The starting design was an antibody Fv modelled against a bacterial PIN domain-containing protein, with loops from both its heavy chain (HC) and light chain (LC) resting on the target. All structures and binding outcomes described here were computed, not measured.

Target sequence: MNILLDTHVFIWSTGNPQRLSQKVTDLLTDTSNTWMLSIASVWEMQIKLQLGKLNLNSKLPDLIENQQRVNNLQILPVELTHIYALNNLPSHHKDPFDRLLIVQAIVEQIQLASIDEIFDNYPIQRLW

Starting design: VH: EVQLVQSGAEVKKPGSSVKVSCKASGGSFSDAITSWVRQAPGQGLEWMGGILPAFGLINYAQKFQGRVTITADESTSTAYMELSSLRSEDTAVYYCARFAVSENGEVTISWGQGTLVTVSS VL: NFMLTQPHSVSESPGKTVTISCTRSSGNILGLEIYWYQQRPGSAPTTVIYRDDKRASGVPDRFSGSIDSSSNSASLTISGLKTEDEADYYCQSTVDGLISLVFGGGTKLTVL

Predicted complex (target, then binder):
Amino acid sequence: MNILLDTHVFIWSTGNPQRLSQKVTDLLTDTSNTWMLSIASVWEMQIKLQLGKLNLNSKLPDLIENQQRVNNLQILPVELTHIYALNNLPSHHKDPFDRLLIVQAIVEQIQLASIDEIFDNYPIQRLW
Amino acid sequence: EVQLVQSGAEVKKPGSSVKVSCKASGGSFSDAITSWVRQAPGQGLEWMGGILPAFGLINYAQKFQGRVTITADESTSTAYMELSSLRSEDTAVYYCARFAVSENGEVTISWGQGTLVTVSS
Amino acid sequence: NFMLTQPHSVSESPGKTVTISCTRSSGNILGLEIYWYQQRPGSAPTTVIYRDDKRASGVPDRFSGSIDSSSNSASLTISGLKTEDEADYYCQSTVDGLISLVFGGGTKLTVL
Repeated sequence: MNILLDTHVFIWSTGNPQRLSQKVTDLLTDTSNTWMLSIASVWEMQIKLQLGKLNLNSKLPDLIENQQRVNNLQILPVELTHIYALNNLPSHHKDPFDRLLIVQAIVEQIQLASIDEIFDNYPIQRLW
Repeated sequence: EVQLVQSGAEVKKPGSSVKVSCKASGGSFSDAITSWVRQAPGQGLEWMGGILPAFGLINYAQKFQGRVTITADESTSTAYMELSSLRSEDTAVYYCARFAVSENGEVTISWGQGTLVTVSS
Repeated sequence: NFMLTQPHSVSESPGKTVTISCTRSSGNILGLEIYWYQQRPGSAPTTVIYRDDKRASGVPDRFSGSIDSSSNSASLTISGLKTEDEADYYCQSTVDGLISLVFGGGTKLTVL
């Protein structure tokens, strides 16, 4: 199955896997599952790195390329259909990156790995 | 509380089509998933397809792909399921079910009363 | 593609505990959300458990749901069995998003 990772789950899976739930750990180590990361999450990480609000053990391009090689990480692009679907999303979240991630999960019918219980307020399946 | 009221029982000939309606009262219609599930006599529940109107999403079970059409009319809060090229093995009770996620993360699942469709020559 | 397999029937005496299993044929049960429905003869199904282990409104706390990753299965447990619990029970999953569903074959519970 395809598993969409939020930014925290992605970072933890690459450097601090003990911070993942047992359920997410089991699902991500199962090689029949595909890791997906939104391009919007990569953009969020780039912003936070430039602002000094995020520290990574390696440069972001090297981290992404390594995960594509080692875990077959797939980058999920943002499409116009995702952008326009934001009009139909209830206003439970304020974070524009989270809102885009939710819409991508709905439109693409992908399960989302995240510790954040607020995602349970949308018509998506949260893995944690 | 949301109530689902389905159209009445139908008797159909082989090769014809049937269209069953499911009207929701209470709650938001477009933000909820309406699923269609049938049950042949003495058999279990079988998923046919579902619709999420707010996002324009429709999925069908592979067994029914090409014979089933699911639509929704948001102005009347009514979902429809049409099954074509009917056979005797399509004799069943057809249910609609509504899956809704509340603001508190609760999932409310409501079932219609069922619609008996009998296919006989 | 996967199936959810349930026992065809289970029986137990009033006051006892019964467990109805729901086993995923391929792939990991942890990737699914499991729902449980009760259906009495001639009636529409009613919801007992949603999202693995949460009771629907009005369902007594003697009904509980659980997931066992080691057996790749979900379970519905009914303690303190009453004669009114005699019904058919179905497990159901959501699959790759929220719209596509898979139902188990159903289990007839007899309370002797």

Numbering is sequential along each chain, and residues without an HC or LC label belong to the target. In CDR-H2, HC F55 lay against A85, N88 and I106, with HC L57 also on I106. In CDR-H3, HC V101 met N121 and Y122, while HC E103 and HC G105 made backbone hydrogen bonds to N121. LC L30 rested on the helix bearing K23, D26 and L27, and LC R51 bonded to the D120 backbone. Other CDR-L1 and CDR-L3 residues engaged the loop glutamines Q109, Q111 and Q125.

## Trial 1

The changes were HC F55->Y / LC G31->L / LC E33->D / LC D96->E. HC F55 had contacted A85, N88 and I106, and LC G31 had made backbone hydrogen bonds to Q111 and Q125. LC E33 had touched Q125, while LC D96 grazed M1, Q109 and Q111. Predicted binding was greatly reduced. HC Y55 added a bond to the N88 backbone, and LC L31 reached M1, I3 and L27 but lost the Q125 bond. Leucine may have crowded a close backbone approach, although no change was isolated.

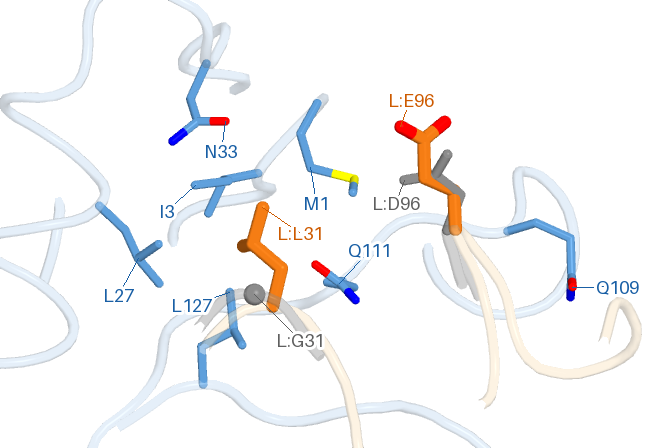
LC G31->L / LC D96->E near M1, L27 and Q111, with old side chains gray, new ones orange and target residues blue. Dashes in these pictures mark polar contacts in a single prediction; the discussion ignores those that don't recur across predictions.

## Trial 2

LC I99->T replaced a side chain resting against Q109. It left the design an about equally good binder in the prediction and was not kept. Threonine hydrogen-bonded to Q109, apparently a fair exchange for the packing.

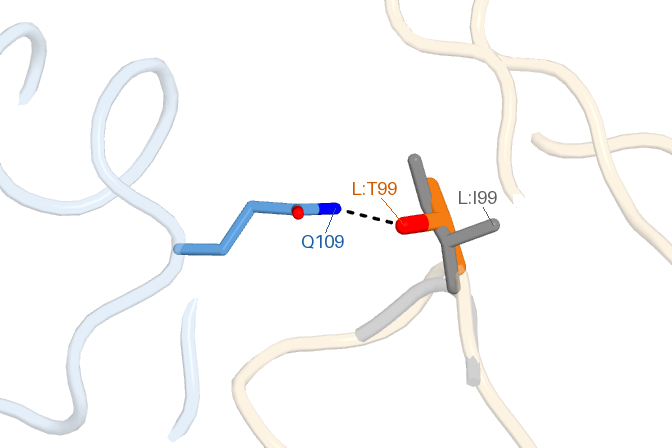
LC I99->T beside Q109.

## Trial 3

This trial combined HC S102->T / LC E33->S / LC R51->N / LC D96->L. LC E33 had contacted Q125 and LC R51 the D120 backbone; the other two were peripheral. The model showed a large loss in affinity relative to the current lead. No reliable pose emerged, though the shorter side chains may have failed to reach Q125 and D120.

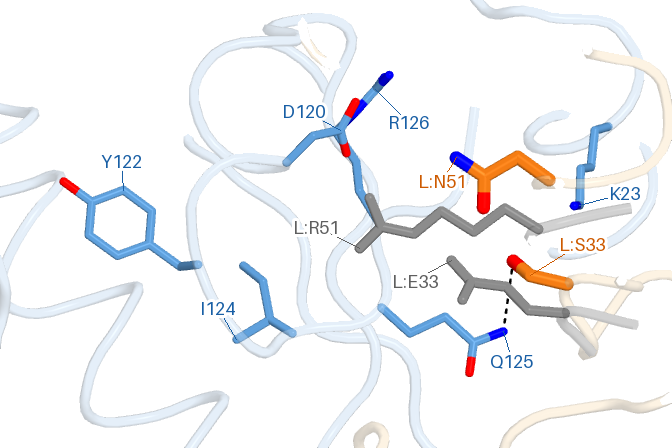
LC E33->S / LC R51->N near D120, I124 and Q125.

## Trial 4

LC L98->T altered a CDR-L3 residue that touched P123 and I124 and made a backbone hydrogen bond to Q109. Predicted binding improved, and the variant became the current lead. Threonine gave up those interactions and lay against Q109. HC L57 and HC N59 also gained contact with Q109, the latter by a hydrogen bond, while LC I99 lost it. The benefit may have come from this rearrangement around the glutamine.

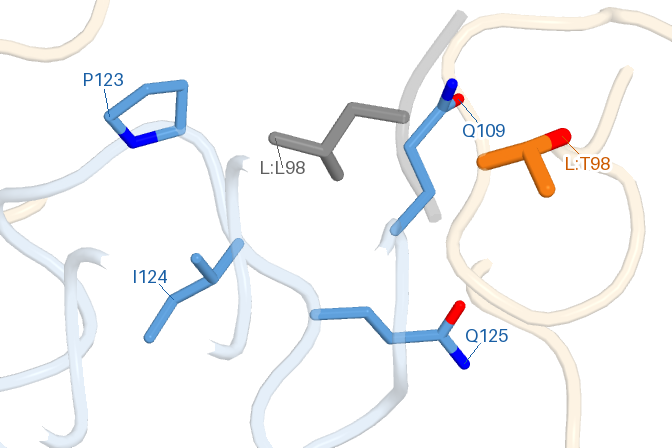
LC L98->T near Q109, P123 and I124.

## Trial 5

Next came HC E103->R / LC L30->D / LC D96->G / LC G97->M. HC E103 had bonded to N121, LC L30 had covered K23, D26 and L27, and the CDR-L3 pair had skirted Q109 and Q111. The changes left the design a much weaker predicted binder. HC R103 reached H92, and LC M97 met I106, Q109 and P123. LC D30 lost L27 and sat near the like-charged D26, so repulsion plausibly contributed.

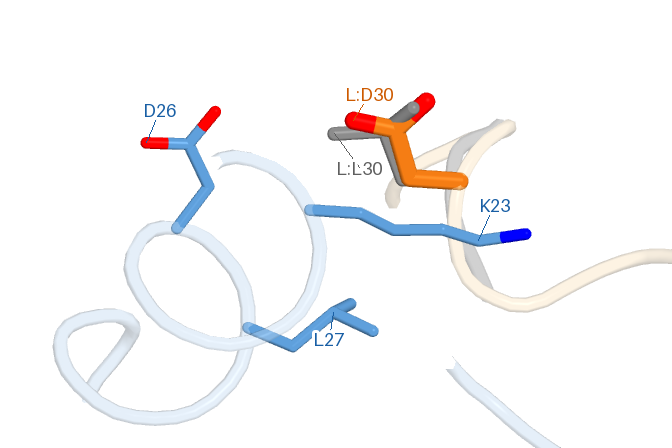
LC L30->D beside K23, D26 and L27.

## Trial 6

LC G97->N added a side chain where glycine had only brushed Q109, I110, Q111 and Q125. Computed affinity fell far below that of the current lead. Asparagine hydrogen-bonded to Q109, and LC V95 gained a backbone bond to Q111, so the contacts did not explain the loss. The loop may need a backbone conformation that glycine adopts most easily.

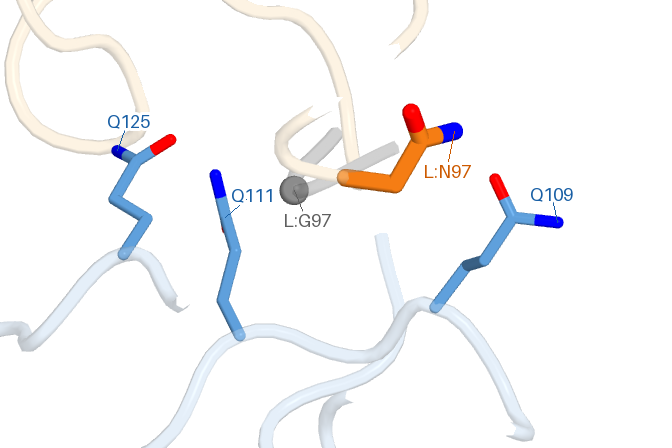
LC G97->N near Q109, Q111 and Q125.

## Trial 7

The changes were HC N104->T / LC E33->D / LC T94->R / LC G97->D. LC E33 had touched Q125 and LC T94 had hydrogen-bonded to it, while the others made little contact. Predicted binding dropped sharply, and the complex could not be placed with confidence. A bulky arginine near Q125 and the loss of LC G97 were both possible causes.

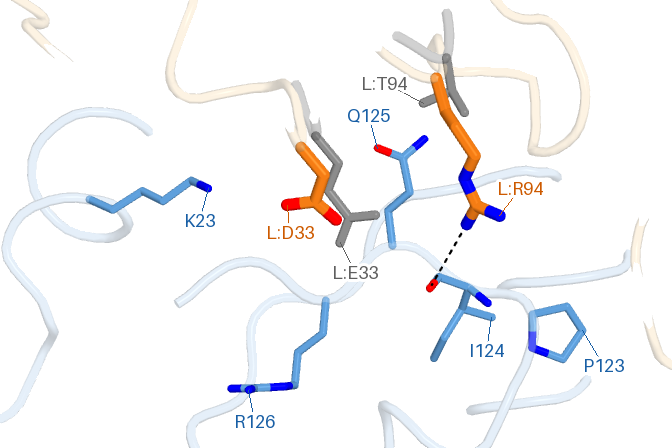
LC E33->D / LC T94->R near P123, I124 and Q125.

## Trial 8

LC D96->T changed a residue in only glancing contact with M1, Q109 and Q111. It left a far weaker predicted binder, with no dependable pose. Since aspartate had contributed little directly, the branched threonine may have disturbed the shape of CDR-L3.

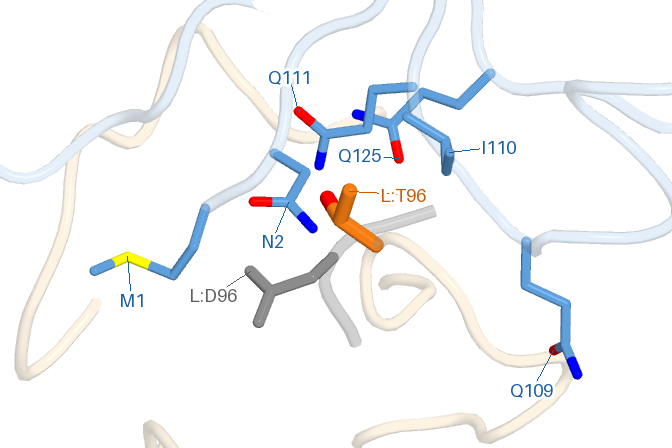
LC D96->T near M1, Q109 and Q111, with the variant laid onto the earlier design's pose.

## Trial 9

HC F55->L / LC N28->K / LC R51->K altered three contact sites. HC F55 had covered A85, N88, L89 and I106, LC N28 had touched L27, and LC R51 had held D120. A large loss in affinity was predicted, and the pose was uncertain. Losing the aromatic ring or arginine's hydrogen-bonding geometry could each have mattered.

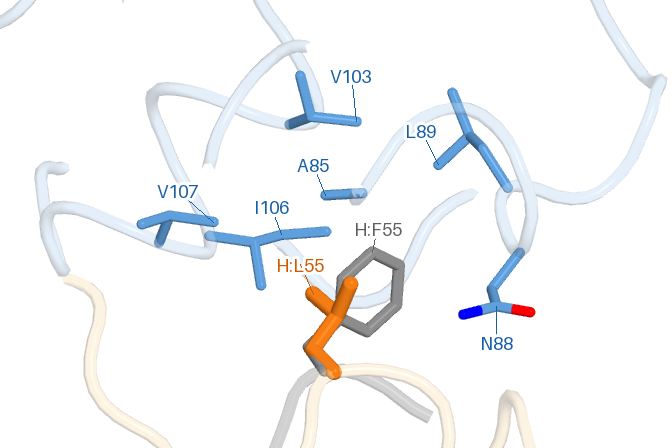
HC F55->L near A85, N88, L89 and I106.

## Trial 10

This trial made HC F55->Y / HC N104->T / LC R51->N. The original residues had, respectively, covered the patch around N88, grazed N121 and bonded to D120. Modelled binding was much reduced, with no trustworthy pose. As in trials 3 and 9, LC R51 had been replaced, which suggested, without isolating it, that its long reach to the target backbone was important.

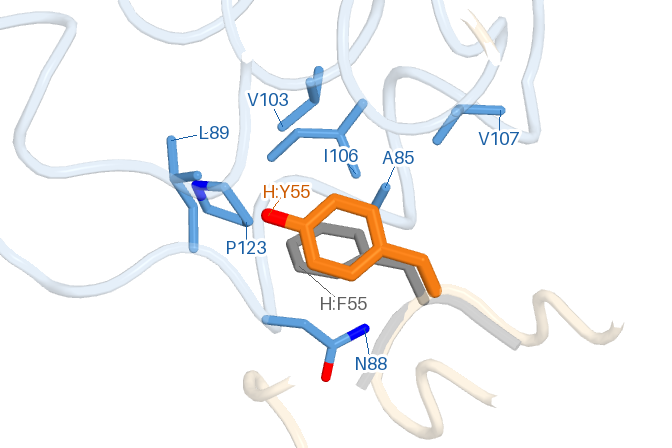
HC F55->Y near A85, N88 and I106, with the variant laid onto the earlier design's pose.

## Trial 11

The changes were HC N59->T / LC L32->S / LC T98->Q. HC N59 had hydrogen-bonded to Q109, LC T98 had rested on it, and LC L32 had scarcely reached Q125. They left a comparable predicted binder, and the current lead stood. LC Q98 still contacted Q109, whereas HC T59 lost the hydrogen bond, which appeared dispensable in this combination.

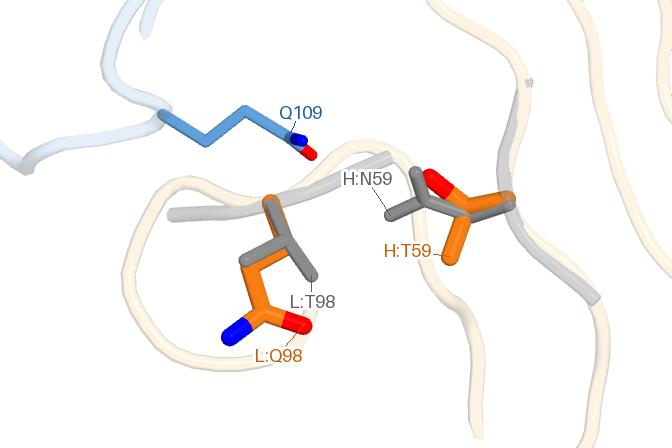
LC T98->Q / HC N59->T beside Q109.

## Trial 12

Next came HC F55->E / LC N28->T / LC D52->Y / LC D96->R. HC F55 had lain on the patch around I106 and LC N28 on L27, while both aspartates were marginal. The prediction showed a steep loss in affinity and no settled pose. Placing a charge against A85, L89 and I106 was probably costly, although the other changes may have shared the blame.

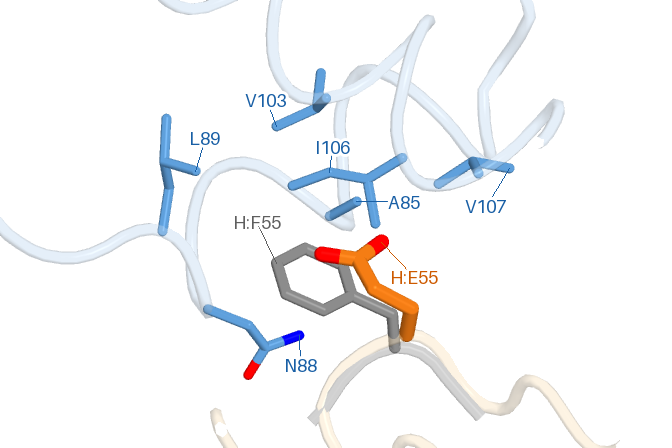
HC F55->E near A85, L89 and I106, with the variant laid onto the earlier design's pose.

## Trial 13

This trial combined HC V101->N / LC T94->K / LC D96->Y / LC T98->Y. HC V101 had contacted N121 and Y122, LC T94 had bonded to Q125, and the other two lay by Q109. Predicted binding was greatly reduced. The antibody adopted a different pose, with LC Y96 against M36, L76, E108 and I110, and LC Y98 against E79. The enlarged CDR-L3 side chains may no longer have fitted the original site.

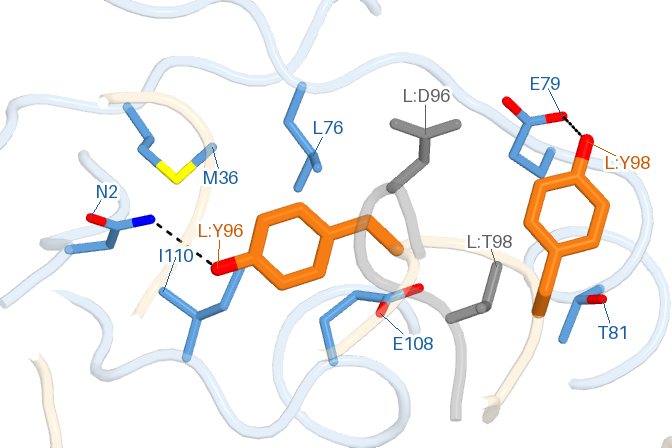
LC D96->Y / LC T98->Y near M36, L76, E79 and I110, with the old binder laid onto the new pose.

## Trial 14

The changes were HC E103->D / HC N104->D / LC G31->A / LC G97->S. HC E103 had made a backbone bond to N121, as had LC G31 to Q111 and Q125; the others touched the target lightly. The result was a much weaker modelled binder. HC D103 lost its bond, LC A31 kept both of its own, and LC S97 bonded to Q109. Given trial 6, replacing LC G97 was a likely contributor.

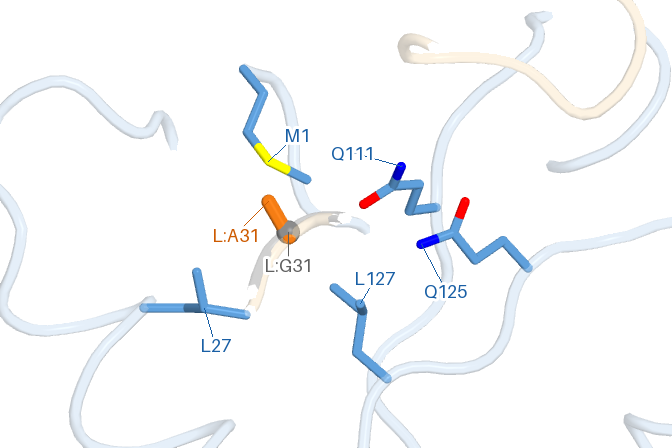
LC G31->A near M1, Q111 and Q125.

## Trial 15

This trial made HC F55->Y / LC D96->G / LC T98->L. HC F55 had covered A85, N88, L89 and I106, LC D96 had grazed Q111 and its neighbours, and LC T98 had touched Q109. A gain in affinity was predicted, and the variant became the current lead.

HC Y55 bonded to the N88 backbone, and LC G96 paired backbone to backbone with Q111, although LC G31 lost its own Q111 bond. The restored LC L98 regained P123 and its Q109 bond, while HC L57 and HC N59 released Q109. Glycine may have let CDR-L3 settle closer. HC Y55 and LC G96 had each appeared in unfavorable combinations, so a poor result for a group need not condemn every member.

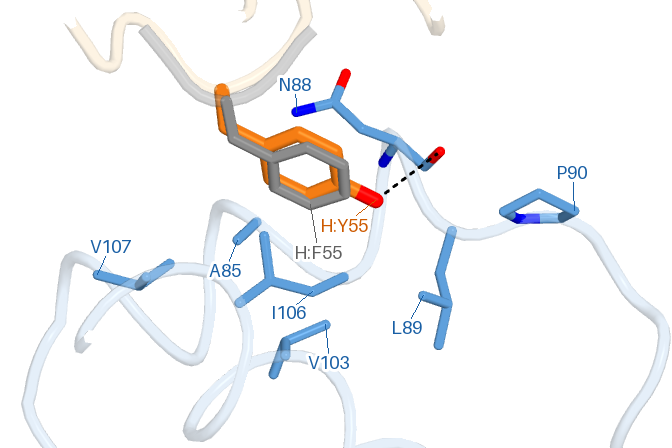
HC F55->Y near A85, N88 and I106.

## Trial 16

LC L30->Y enlarged the residue lying on K23, D26 and L27. Predicted binding was essentially unchanged, and leucine was retained. Tyrosine covered the same residues, LC D52 gained a salt bridge to K23, and LC R51 added packing against D120. This helix face seemed to accept either side chain, and the extra contacts brought no evident benefit.

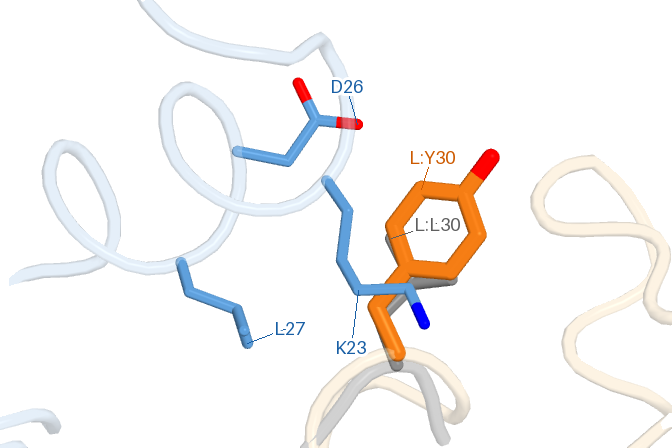
LC L30->Y beside K23, D26 and L27.

## Trial 17

The changes were HC L52->F / HC F99->L / HC E103->S / HC N104->D. HC L52 had just reached I106, HC F99 had no stable target contact, HC E103 had engaged H92 and N121, and HC N104 had grazed N121. They left a stronger predicted binder, and all were kept. HC F52 lay against I106 and P123, HC S103 lost H92 but preserved the N121 bond, and LC G97 gained a backbone pairing with Q109. Fuller hydrophobic packing by the ring was a plausible cause, though it was not tested alone.

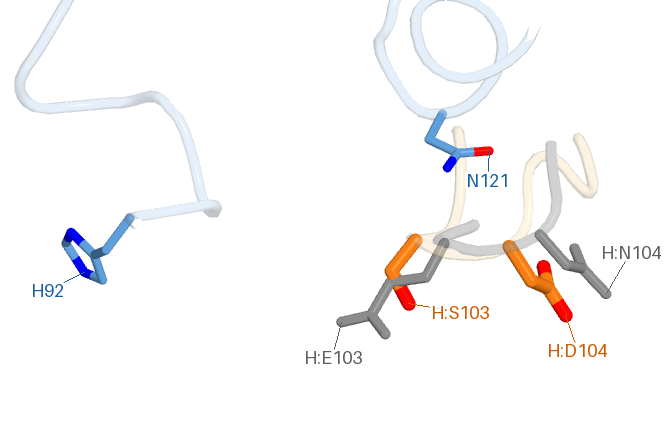
HC E103->S / HC N104->D near H92 and N121.

## The resulting design

The trial 17 variant was the best overall, with predicted binding far better than at the start. It carried HC L52->F / HC F55->Y / HC F99->L / HC E103->S / HC N104->D / LC D96->G.

Final design: VH: EVQLVQSGAEVKKPGSSVKVSCKASGGSFSDAITSWVRQAPGQGLEWMGGIFPAYGLINYAQKFQGRVTITADESTSTAYMELSSLRSEDTAVYYCARLAVSSDGEVTISWGQGTLVTVSS VL: NFMLTQPHSVSESPGKTVTISCTRSSGNILGLEIYWYQQRPGSAPTTVIYRDDKRASGVPDRFSGSIDSSSNSASLTISGLKTEDEADYYCQSTVGGLISLVFGGGTKLTVL

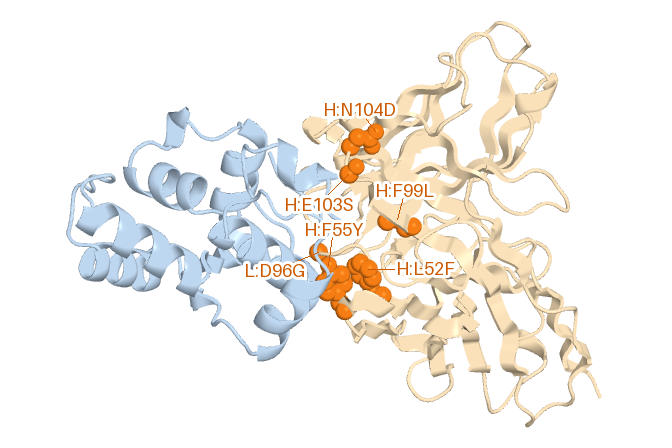
The whole final complex, with the target pale blue, the binder pale orange and side chains that differ from the start as orange spheres.

The predictions favored aromatic residues at HC 52 and HC 55, covering A85, N88, I106 and P123, supported by aliphatic HC L57 and HC V101. N121 was held through backbone bonds, which serine at HC 103 preserved. In CDR-L3, they favored glycines at LC 96 and LC 97, pairing with the backbone of Q111 and Q109. The best design also kept LC G31, LC E33 and LC T94 around Q125, and LC R51 against the D120 and I124 backbone, although these were only varied alongside other changes. There was latitude for leucine or tyrosine at LC 30, isoleucine or threonine at LC 99, and, depending on context, leucine, threonine or glutamine at LC 98.

The predictions argued most directly against asparagine at LC 97 and threonine at LC 96. Combined changes also cautioned against other replacements of LC G97, acidic residues facing D26 or the I106 patch, long basic side chains at LC 94, and losing LC R51.